Q: How can an antibody suit a site where greasy helical side chains sit among glutamates and beside an arginine-bearing loop? The target is a DUF1878 family protein from Bacillaceae.

Target sequence: MEKRMAKLEYHRSLLLQMVDESKNPFYSLVIAADLAKEEVEEVLSLCEELNKEYEKQKAEGLTIFTPLLLHFAGMLHPRLPLEKTIDALLKQRLFVPLMQEFKKLIETIPSS

Starting antibody Fv: VH: QVQLQESGPGLVKPSQTLSLTCSFSGFSLSTKGSGVGWIRQPSGKGLEWLAYIYYNDDKYYNPSLKSRLTISKDTSKNQVSLKITSVTAADTAVYFCARLFRTLIDYWGQGTLVTVSS VL: DIQMTQSTSSLSASVGDRVTITCRASQRVGLMLAWYQQKPGKAVKLLIYYTSVLASGVPSRFSGSGSGTDYTLTISSLQQEDFATYFCQQSETVHPTFGQGTKLEIK

The predicted pose of the binder on its target:
């Protein structure tokens, strides 16, 4: 068991040296944050729920989406940084319209 | 309705183990996303986080103190405990327990003073 | 770790004044900035979270703003009960860190 795990960890480290992080930045964050499969599934499910609500609210004519961002910030896994995760999802082309809205909201949240 | 209360020994001798208990009400540590943590404040100084534990038993420790800290929970009793081994005068502080929502601390106990003295 | 700096350790003001307390992060923390009020002998109280969201039961004279690394807490009309120490805290990472605090003294 320990020898097999050590070999797998070594091979994993070699594979990480071979990957281009710019192509899969969300998965790179997942690996760096040490998230389990079910934790990643919960993050993606959260995004899916919010994406459905976003599309519904847009269709109804709403133009203010701050509550969705606050929901995302409050439910996102603790080891995933909010702004970096939004950027990573965008660059990996996951939930693009929603993540574009979130990025805009973060940049326009009131300043002094 | 959310309330947290710290209990501890008040006075601890150097080299001993400090044991603290947080009893809380108005929420359950079985709820997804919930956590409880410990923060301390030496007299006249800033706040320093120590450890926190989430509903799923994930634990996070301040790296500078990690070798001396142990956090645990008893979800059925609504309690979280912290142990600090090998205490010195530098561990004299007011100790707070607090509720976490993700990494945000939203409710604090009133704190309990612990003095490390011979 | 992300360092939080409150450059002013003590501030004096009169009842009715507009007071601004500042906080700077060593790295971007974006939305994830909170403000706390601490009075001697009392539990620490959350005032503002996610930069600008007012916590339940906090008077509307308190507000927060900022972005990226530079943040402010504003009290629009200072009241006698606002004498306290105010801390900022970043909640972007699993290693939460606090500013050193700003003690607000009423003249």
């Amino acid at each position: 068991m320990e020898k097999r795990m050590a070999k797998l960890e070594y091979h994993r480290s070699l594979l990480l040296q071979m990957v281009d992080e710019s192509k899969n930045p969300f998965y790179s964050l997942v690996i760096a944050a040490d998230l389990a499969k079910e934790e990643v599934e919960e993050v993606l499910s959260l995004c899916e729920e919010l994406n459905k609500e976003y599309e519904k609210q847009k269709a109804e004519g709403l133009t203010i989406f701050t509550p969705l961002l606050l929901h995302f910030a409050g439910m996102l896994h603790p080891r995933l940084p909010l702004e970096k995760t939004i950027d990573a999802l965008l660059k990996q082309r996951l939930f693009v319209p929603l993540m574009q809205e979130f990025k805009k909201l973060i940049e326009t949240i009131p300043s002094s | 309705q959310v309330q947290l209360q710290e209990s501890g020994p008040g006075l601890v001798k150097p080299s001993q183990t400090l044991s603290l208990t947080c009893s809380f009400s108005g929420f359950s540590l079985s709820t997804k996303g919930s956590g409880v943590g410990w923060i301390r404040q030496p007299s006249g100084k800033g706040l320093e986080w120590l450890a926190y534990i989430y509903y799923n038993d994930d634990k996070y420790y301040n790296p500078s103190l990690k070798s001396r800290l142990t956090i645990s929970k008893d979800t059925s009793k609504n309690q979280v405990s912290l142990k600090i081994t090998s205490v010195t005068a530098a561990d004299t502080a007011v100790y707070f327990c607090a509720r976490l929502f993700r990494t945000l601390i939203d409710y604090w106990g009133q704190g309990t003073l612990v003095t490390v003295s011979s | 770790d992300i360092q939080m700096t409150q450059s002013t350790s003590s501030l004096s003001a009169s009842v009715g004044d507009r007071v601004t307390i500042t906080c700077r992060a060593s790295q971007r923390v974006g939305l994830m900035l909170a403000w706390y009020q601490q009075k001697p002998g009392k539990a620490v109280k959350l005032l503002i979270y996610y930069t600008s969201v007012l916590a339940s039961g906090v008077p509307s004279r308190f507000s927060g703003s900022g972005s990226g690394t530079d943040y402010t807490l504003t009290i629009s009309s200072l009241q006698q009960e606002d004498f306290a120490t105010y801390f900022c805290q970043q909640s972007e990472t699993v290693h939460p860190t606090f500013g050193q605090g700003t003690k607000l003294e009423i003249k």

A: It has to cover nonpolar surface while accommodating charges that are costly to pull out of water. The structures and binding outcomes here are all computed, reflecting a model's assessment of the interface rather than any measurement. Numbering runs sequentially along each chain, and each mutant is compared with the reference, the best design so far.

Q: What happens with lysine in place of light-chain Arg28, in CDR-L1?

A: It ranks worse. Arginine forms a salt bridge with target Glu83, which lysine only grazes. The charge is unchanged, so arginine's reach and broad guanidinium group probably matter.

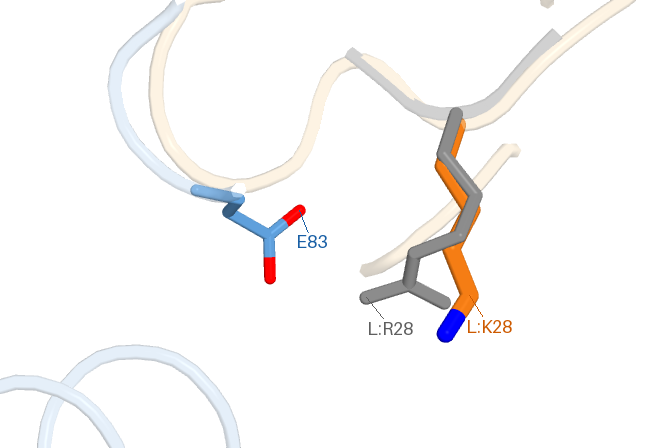
Lysine (orange) in place of light-chain Arg28 (gray), with target Glu83 (blue). Each close-up shows one of several predicted models, with close polar atoms joined by dashes; some don't hold up in repeat predictions, and the text doesn't count them.

Q: And serine in place of heavy-chain Lys32, in CDR-H1?

A: That is expected to hurt. Lysine pairs with target Glu42, whereas the short, neutral serine makes no lasting contact. The lost salt bridge is the likely cost.

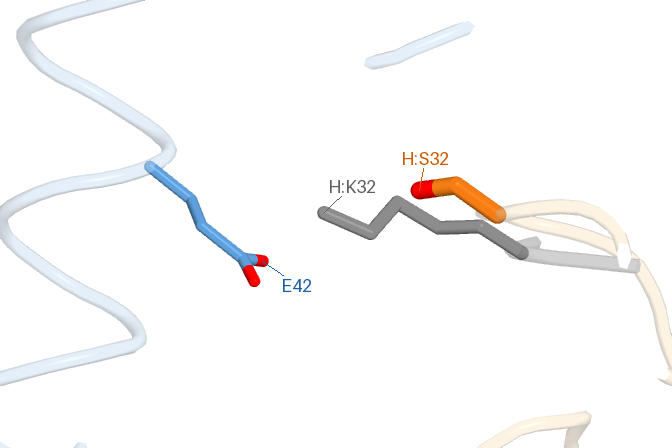
Serine in place of heavy-chain Lys32, with target Glu42.

Q: What about glutamate in place of light-chain Gly30, in CDR-L1?

A: The mutant ranks far worse. Glycine just brushes target Glu83, and with glutamate the complex cannot be modelled reliably. Crowding and repulsion between the acids are plausible causes.

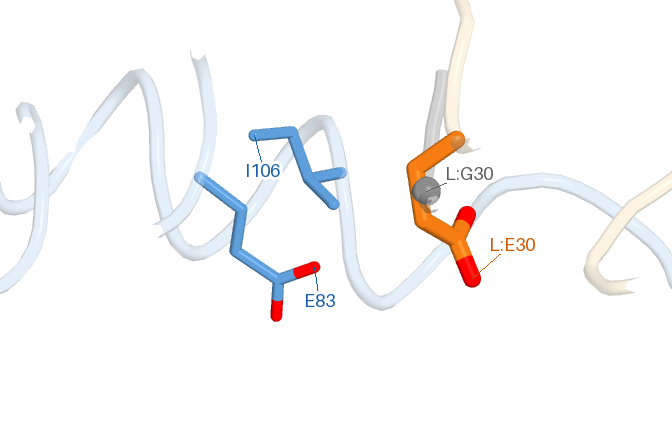
Glutamate in place of light-chain Gly30, with target Glu83 and Ile106.

Q: How does glutamate fare in place of light-chain Tyr50, in CDR-L2?

A: It is predicted to destabilize the complex severely. Tyrosine lies against target Leu70 and Ala73 and hydrogen-bonds to the backbone of Gly74. The mutant's placement is uncertain, but a carboxylate is presumably a poor cover for that nonpolar patch.

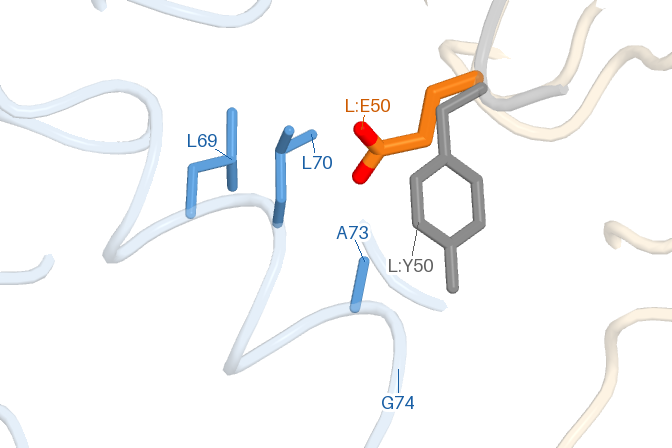
Glutamate in place of light-chain Tyr50, overlaid on the reference pose, with target Leu69, Leu70, Ala73 and Gly74.

Q: And aspartate in place of light-chain Met32, in CDR-L1?

A: Predicted binding is much worse. Methionine rests against target Leu82, while the mutant has no dependable pose. Burying a short, charged side chain beside leucine would probably cost hydration with little in return.

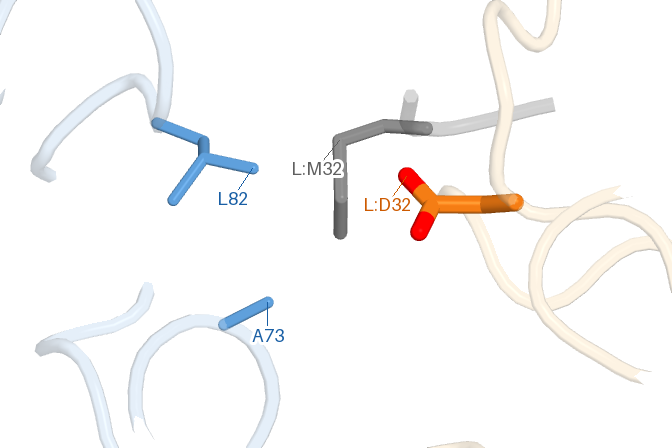
Aspartate in place of light-chain Met32, with target Ala73 and Leu82.

Q: What does leucine do in place of light-chain Val94, in CDR-L3?

A: The ranking hardly moves, so valine stays. Both residues sit against target Pro78 and Arg79, suggesting that either aliphatic shape serves. Light-chain Leu31 gains contact with target Leu70, without evident benefit.

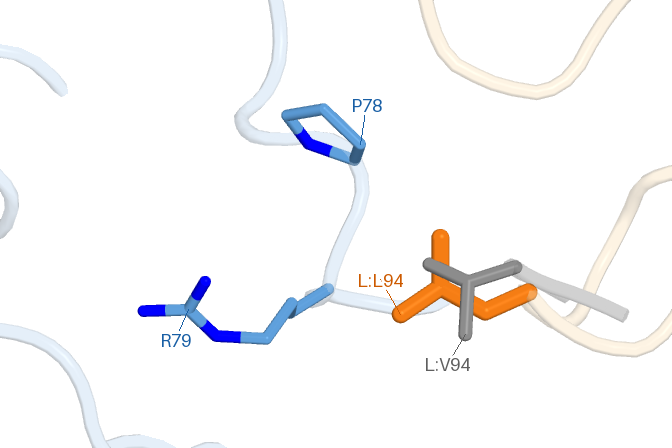
Leucine in place of light-chain Val94, with target Pro78 and Arg79.

Q: What about glutamate in place of heavy-chain Tyr60, in CDR-H2?

A: This is predicted to stabilize the complex, and the mutant becomes the reference. Tyrosine leans on target Arg79 and hydrogen-bonds to it; glutamate keeps the packing and forms a salt bridge, the likely source of the gain. Elsewhere, light-chain Leu31 meets target Leu70, light-chain Glu92 presses against the like-charged target Glu83, and heavy-chain Arg102 leaves target Pro78.

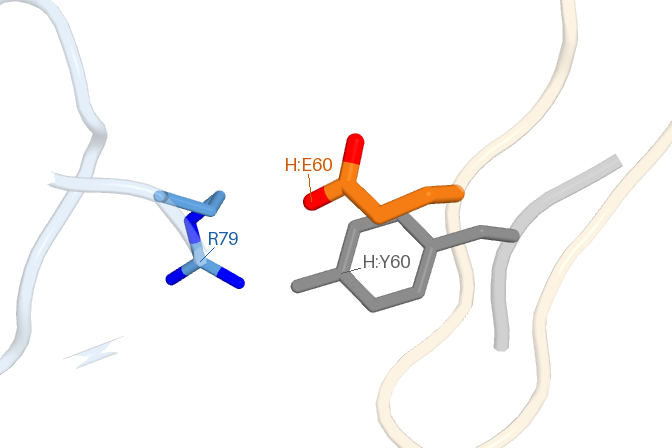
Glutamate in place of heavy-chain Tyr60, with target Arg79.

Q: And aspartate in place of heavy-chain Tyr54, in the same loop?

A: It is expected to hurt badly. The tyrosine ring lies against target Pro78, and no trustworthy arrangement emerges with aspartate. Aromatic faces suit proline rings, a fit that a small acid probably cannot reproduce.

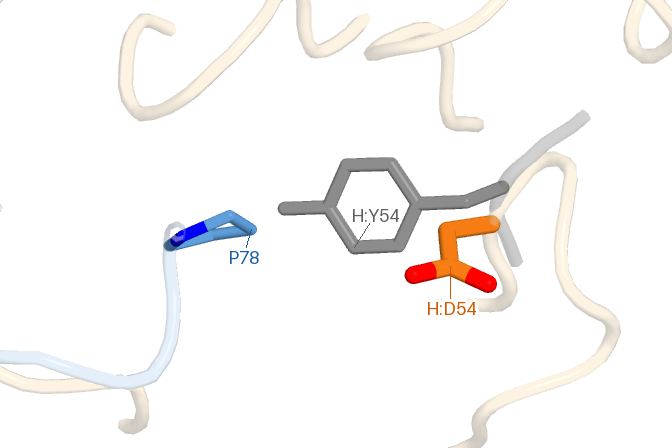
Aspartate in place of heavy-chain Tyr54, with target Pro78.

Q: How does histidine fare in place of light-chain Arg28?

A: It ranks far worse. In this reference, arginine bridges to target Glu83 and Glu107. Histidine touches and hydrogen-bonds to Glu83 but forms neither salt bridge, and contacts shift elsewhere, notably in CDR-H3. Together with the lysine result, this suggests a need for both charge and reach.

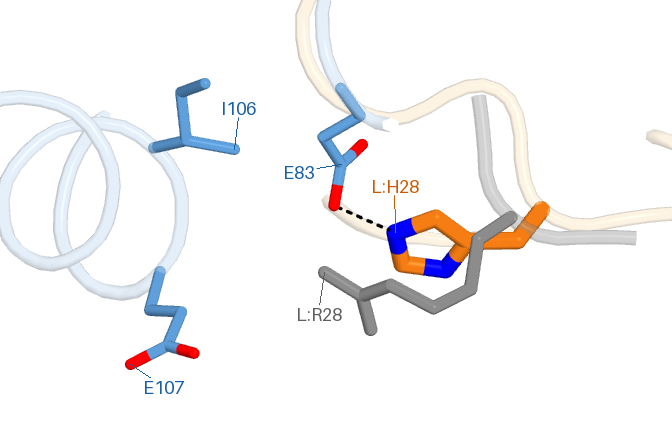
Histidine in place of light-chain Arg28, with target Glu83, Ile106 and Glu107.

Q: What about phenylalanine in place of light-chain Ser52, in CDR-L2?

A: The mutant is predicted to bind better and takes over as the reference. Serine only skims target Ile109 and Pro110, whereas phenylalanine settles against target Thr66 and Ile109. The ring probably buries nonpolar surface that serine leaves open.

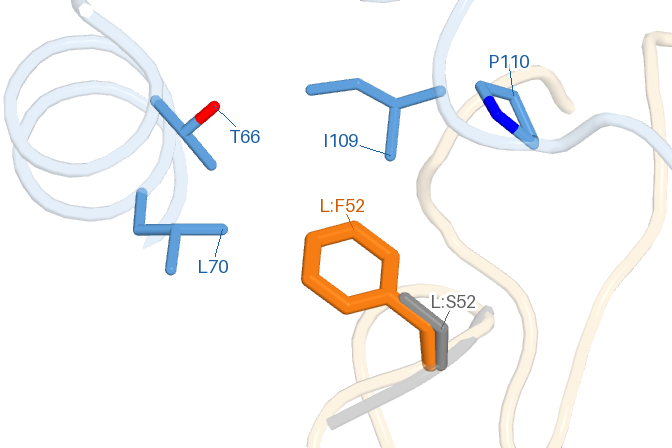
Phenylalanine in place of light-chain Ser52, with target Thr66, Leu70, Ile109 and Pro110.

Q: And tryptophan in place of light-chain Leu31, in CDR-L1?

A: That is predicted to destabilize the complex. Leucine contacts target Leu69 and Leu82. Tryptophan spreads across target Thr66, Leu69, Leu70, Leu105 and Ile106 but gives up Leu82, and light-chain Val53 loses target Leu70. The bulky ring may disturb the fit despite touching more residues.

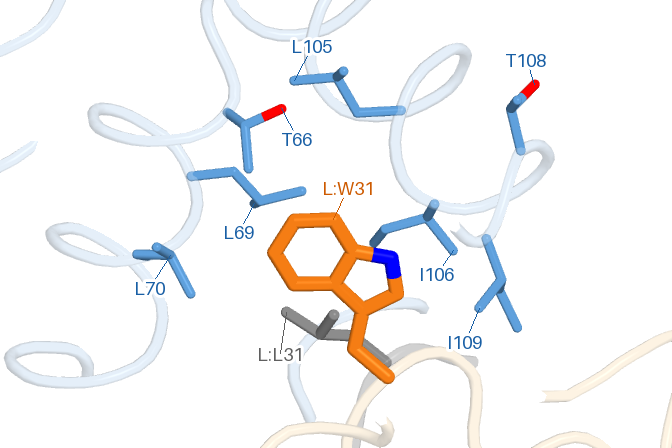
Tryptophan in place of light-chain Leu31, with target residues including Thr66, Leu69, Leu70, Leu105 and Ile106.

Q: What does valine do in place of heavy-chain Leu100, in CDR-H3?

A: It ranks better and is carried into the reference. Neither residue makes sustained contact with the target, so the contacts do not explain the gain.

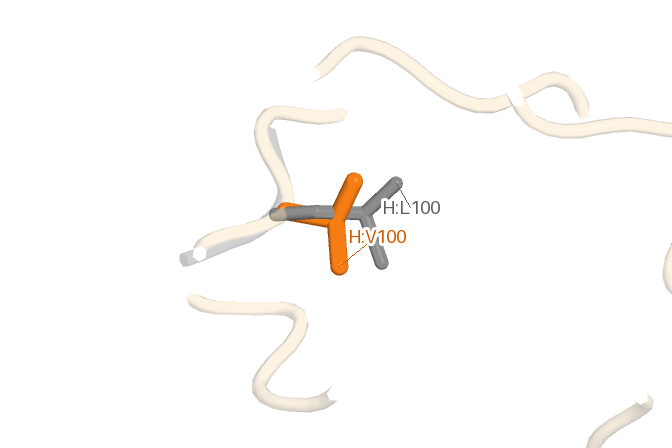
Valine in place of heavy-chain Leu100, with no target residue near enough to draw.

Q: How about lysine in place of light-chain Phe52?

A: The substitution is expected to hurt. Phenylalanine's packing against target Thr66 and Ile109 dwindles to a glancing touch on Ile109. Like serine, lysine seems to cover this patch poorly.

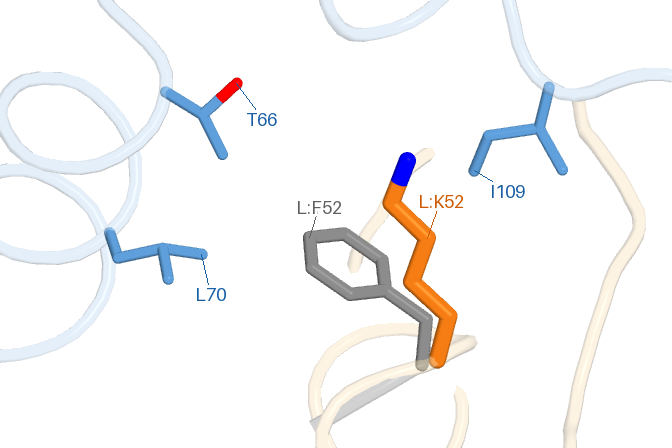
Lysine in place of light-chain Phe52, with target Thr66, Leu70 and Ile109.

Q: And arginine in place of heavy-chain Lys32?

A: Predicted binding is about the same, and lysine is retained. Both form a salt bridge with target Glu42. Given the serine result, positive charge appears to matter more here than which residue supplies it.

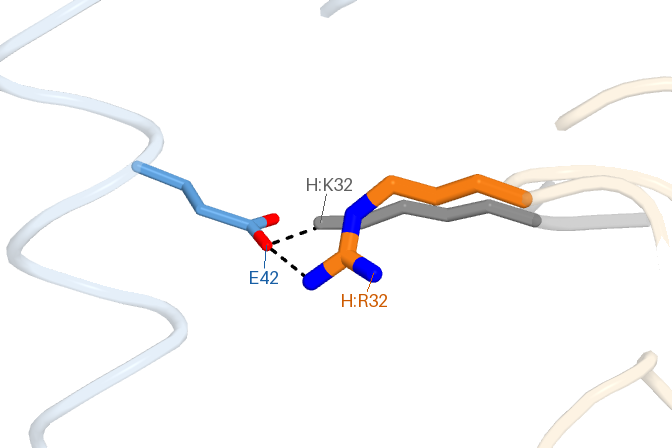
Arginine in place of heavy-chain Lys32, with target Glu42.

Q: What happens with alanine in place of light-chain Glu92, in CDR-L3?

A: It ranks roughly level with the reference, which keeps glutamate. That residue lies along target Pro81, Leu82 and Glu83 and hydrogen-bonds to the backbone from Leu82 to Lys84; alanine scarcely reaches Pro81. Perhaps glutamate's bonds are offset by the cost of shedding water and by repulsion from target Glu83.

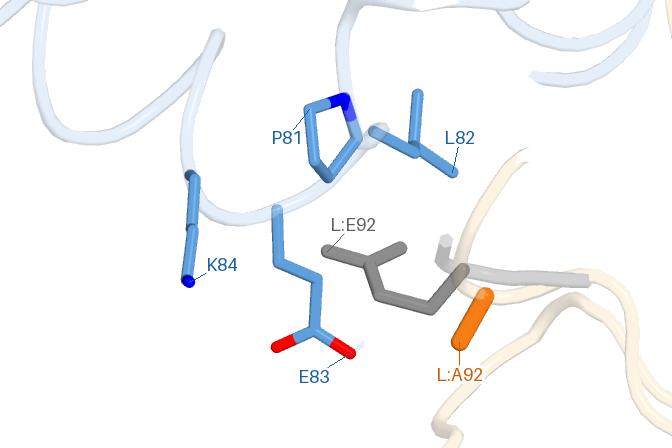
Alanine in place of light-chain Glu92, with target Pro81, Leu82, Glu83 and Lys84.

Q: How does isoleucine fare in place of light-chain Leu31?

A: It is expected to make little difference, so leucine remains. Both now contact target Leu69, Leu82 and Ile109, with isoleucine trading target Leu70 for Ile106. Light-chain Glu92 also loses its packing against target Glu83. Similar size and greasiness probably make the two interchangeable.

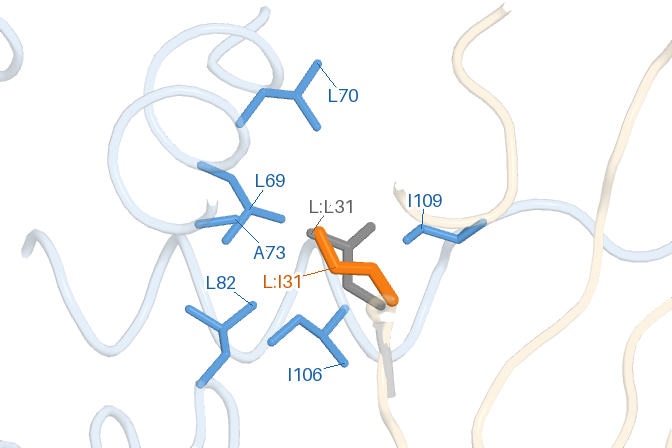
Isoleucine in place of light-chain Leu31, with target Leu69, Leu70, Ala73, Leu82, Ile106 and Ile109.

Q: And glycine in place of heavy-chain Asn56, in CDR-H2?

A: This mutant is predicted to bind worse. Asparagine only brushes target Glu39, and glycine holds no contact. Farther away, light-chain Phe52 and Val53 lose target Thr66 and Leu70, respectively. A looser loop might shift the antibody's seating, but the local contacts explain little.

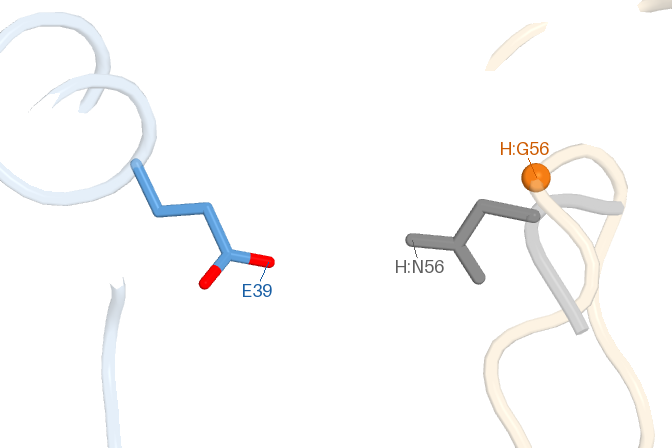
Glycine in place of heavy-chain Asn56, with target Glu39.

Q: Which design ranks best overall?

A: It is the one with glutamate in place of heavy-chain Tyr60, valine in place of heavy-chain Leu100 and phenylalanine in place of light-chain Ser52. It ranks far better than the start, and its interface is predicted with confidence.

Its sequence is: VH: QVQLQESGPGLVKPSQTLSLTCSFSGFSLSTKGSGVGWIRQPSGKGLEWLAYIYYNDDKEYNPSLKSRLTISKDTSKNQVSLKITSVTAADTAVYFCARVFRTLIDYWGQGTLVTVSS VL: DIQMTQSTSSLSASVGDRVTITCRASQRVGLMLAWYQQKPGKAVKLLIYYTFVLASGVPSRFSGSGSGTDYTLTISSLQQEDFATYFCQQSETVHPTFGQGTKLEIK

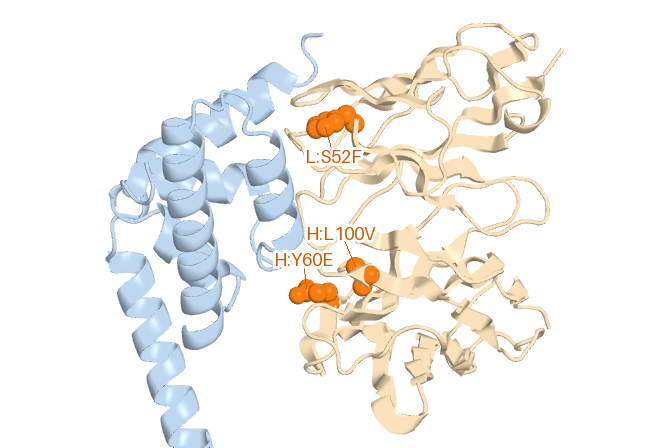
The final complex, with the target pale blue, the binder pale orange and the side chains that differ from the start as orange spheres.

Q: What does this target want from a binder?

A: The predictions favor opposite charges that reach their partners: arginine at light-chain 28 for target Glu83, lysine or arginine at heavy-chain 32 for target Glu42, and glutamate at heavy-chain 60 for target Arg79.

Over the nonpolar surface, they favor aromatic rings at light-chain 50 and 52, leucine or isoleucine at light-chain 31 and methionine at light-chain 32, with heavy-chain Tyr54 against target Pro78. Valine is preferred at heavy-chain 100 for reasons that are unclear, while light-chain 92 tolerates alanine and light-chain 94 leucine.

They argue against acids facing nonpolar patches or replacing light-chain Gly30, tryptophan's bulk at light-chain 31, and glycine at heavy-chain 56.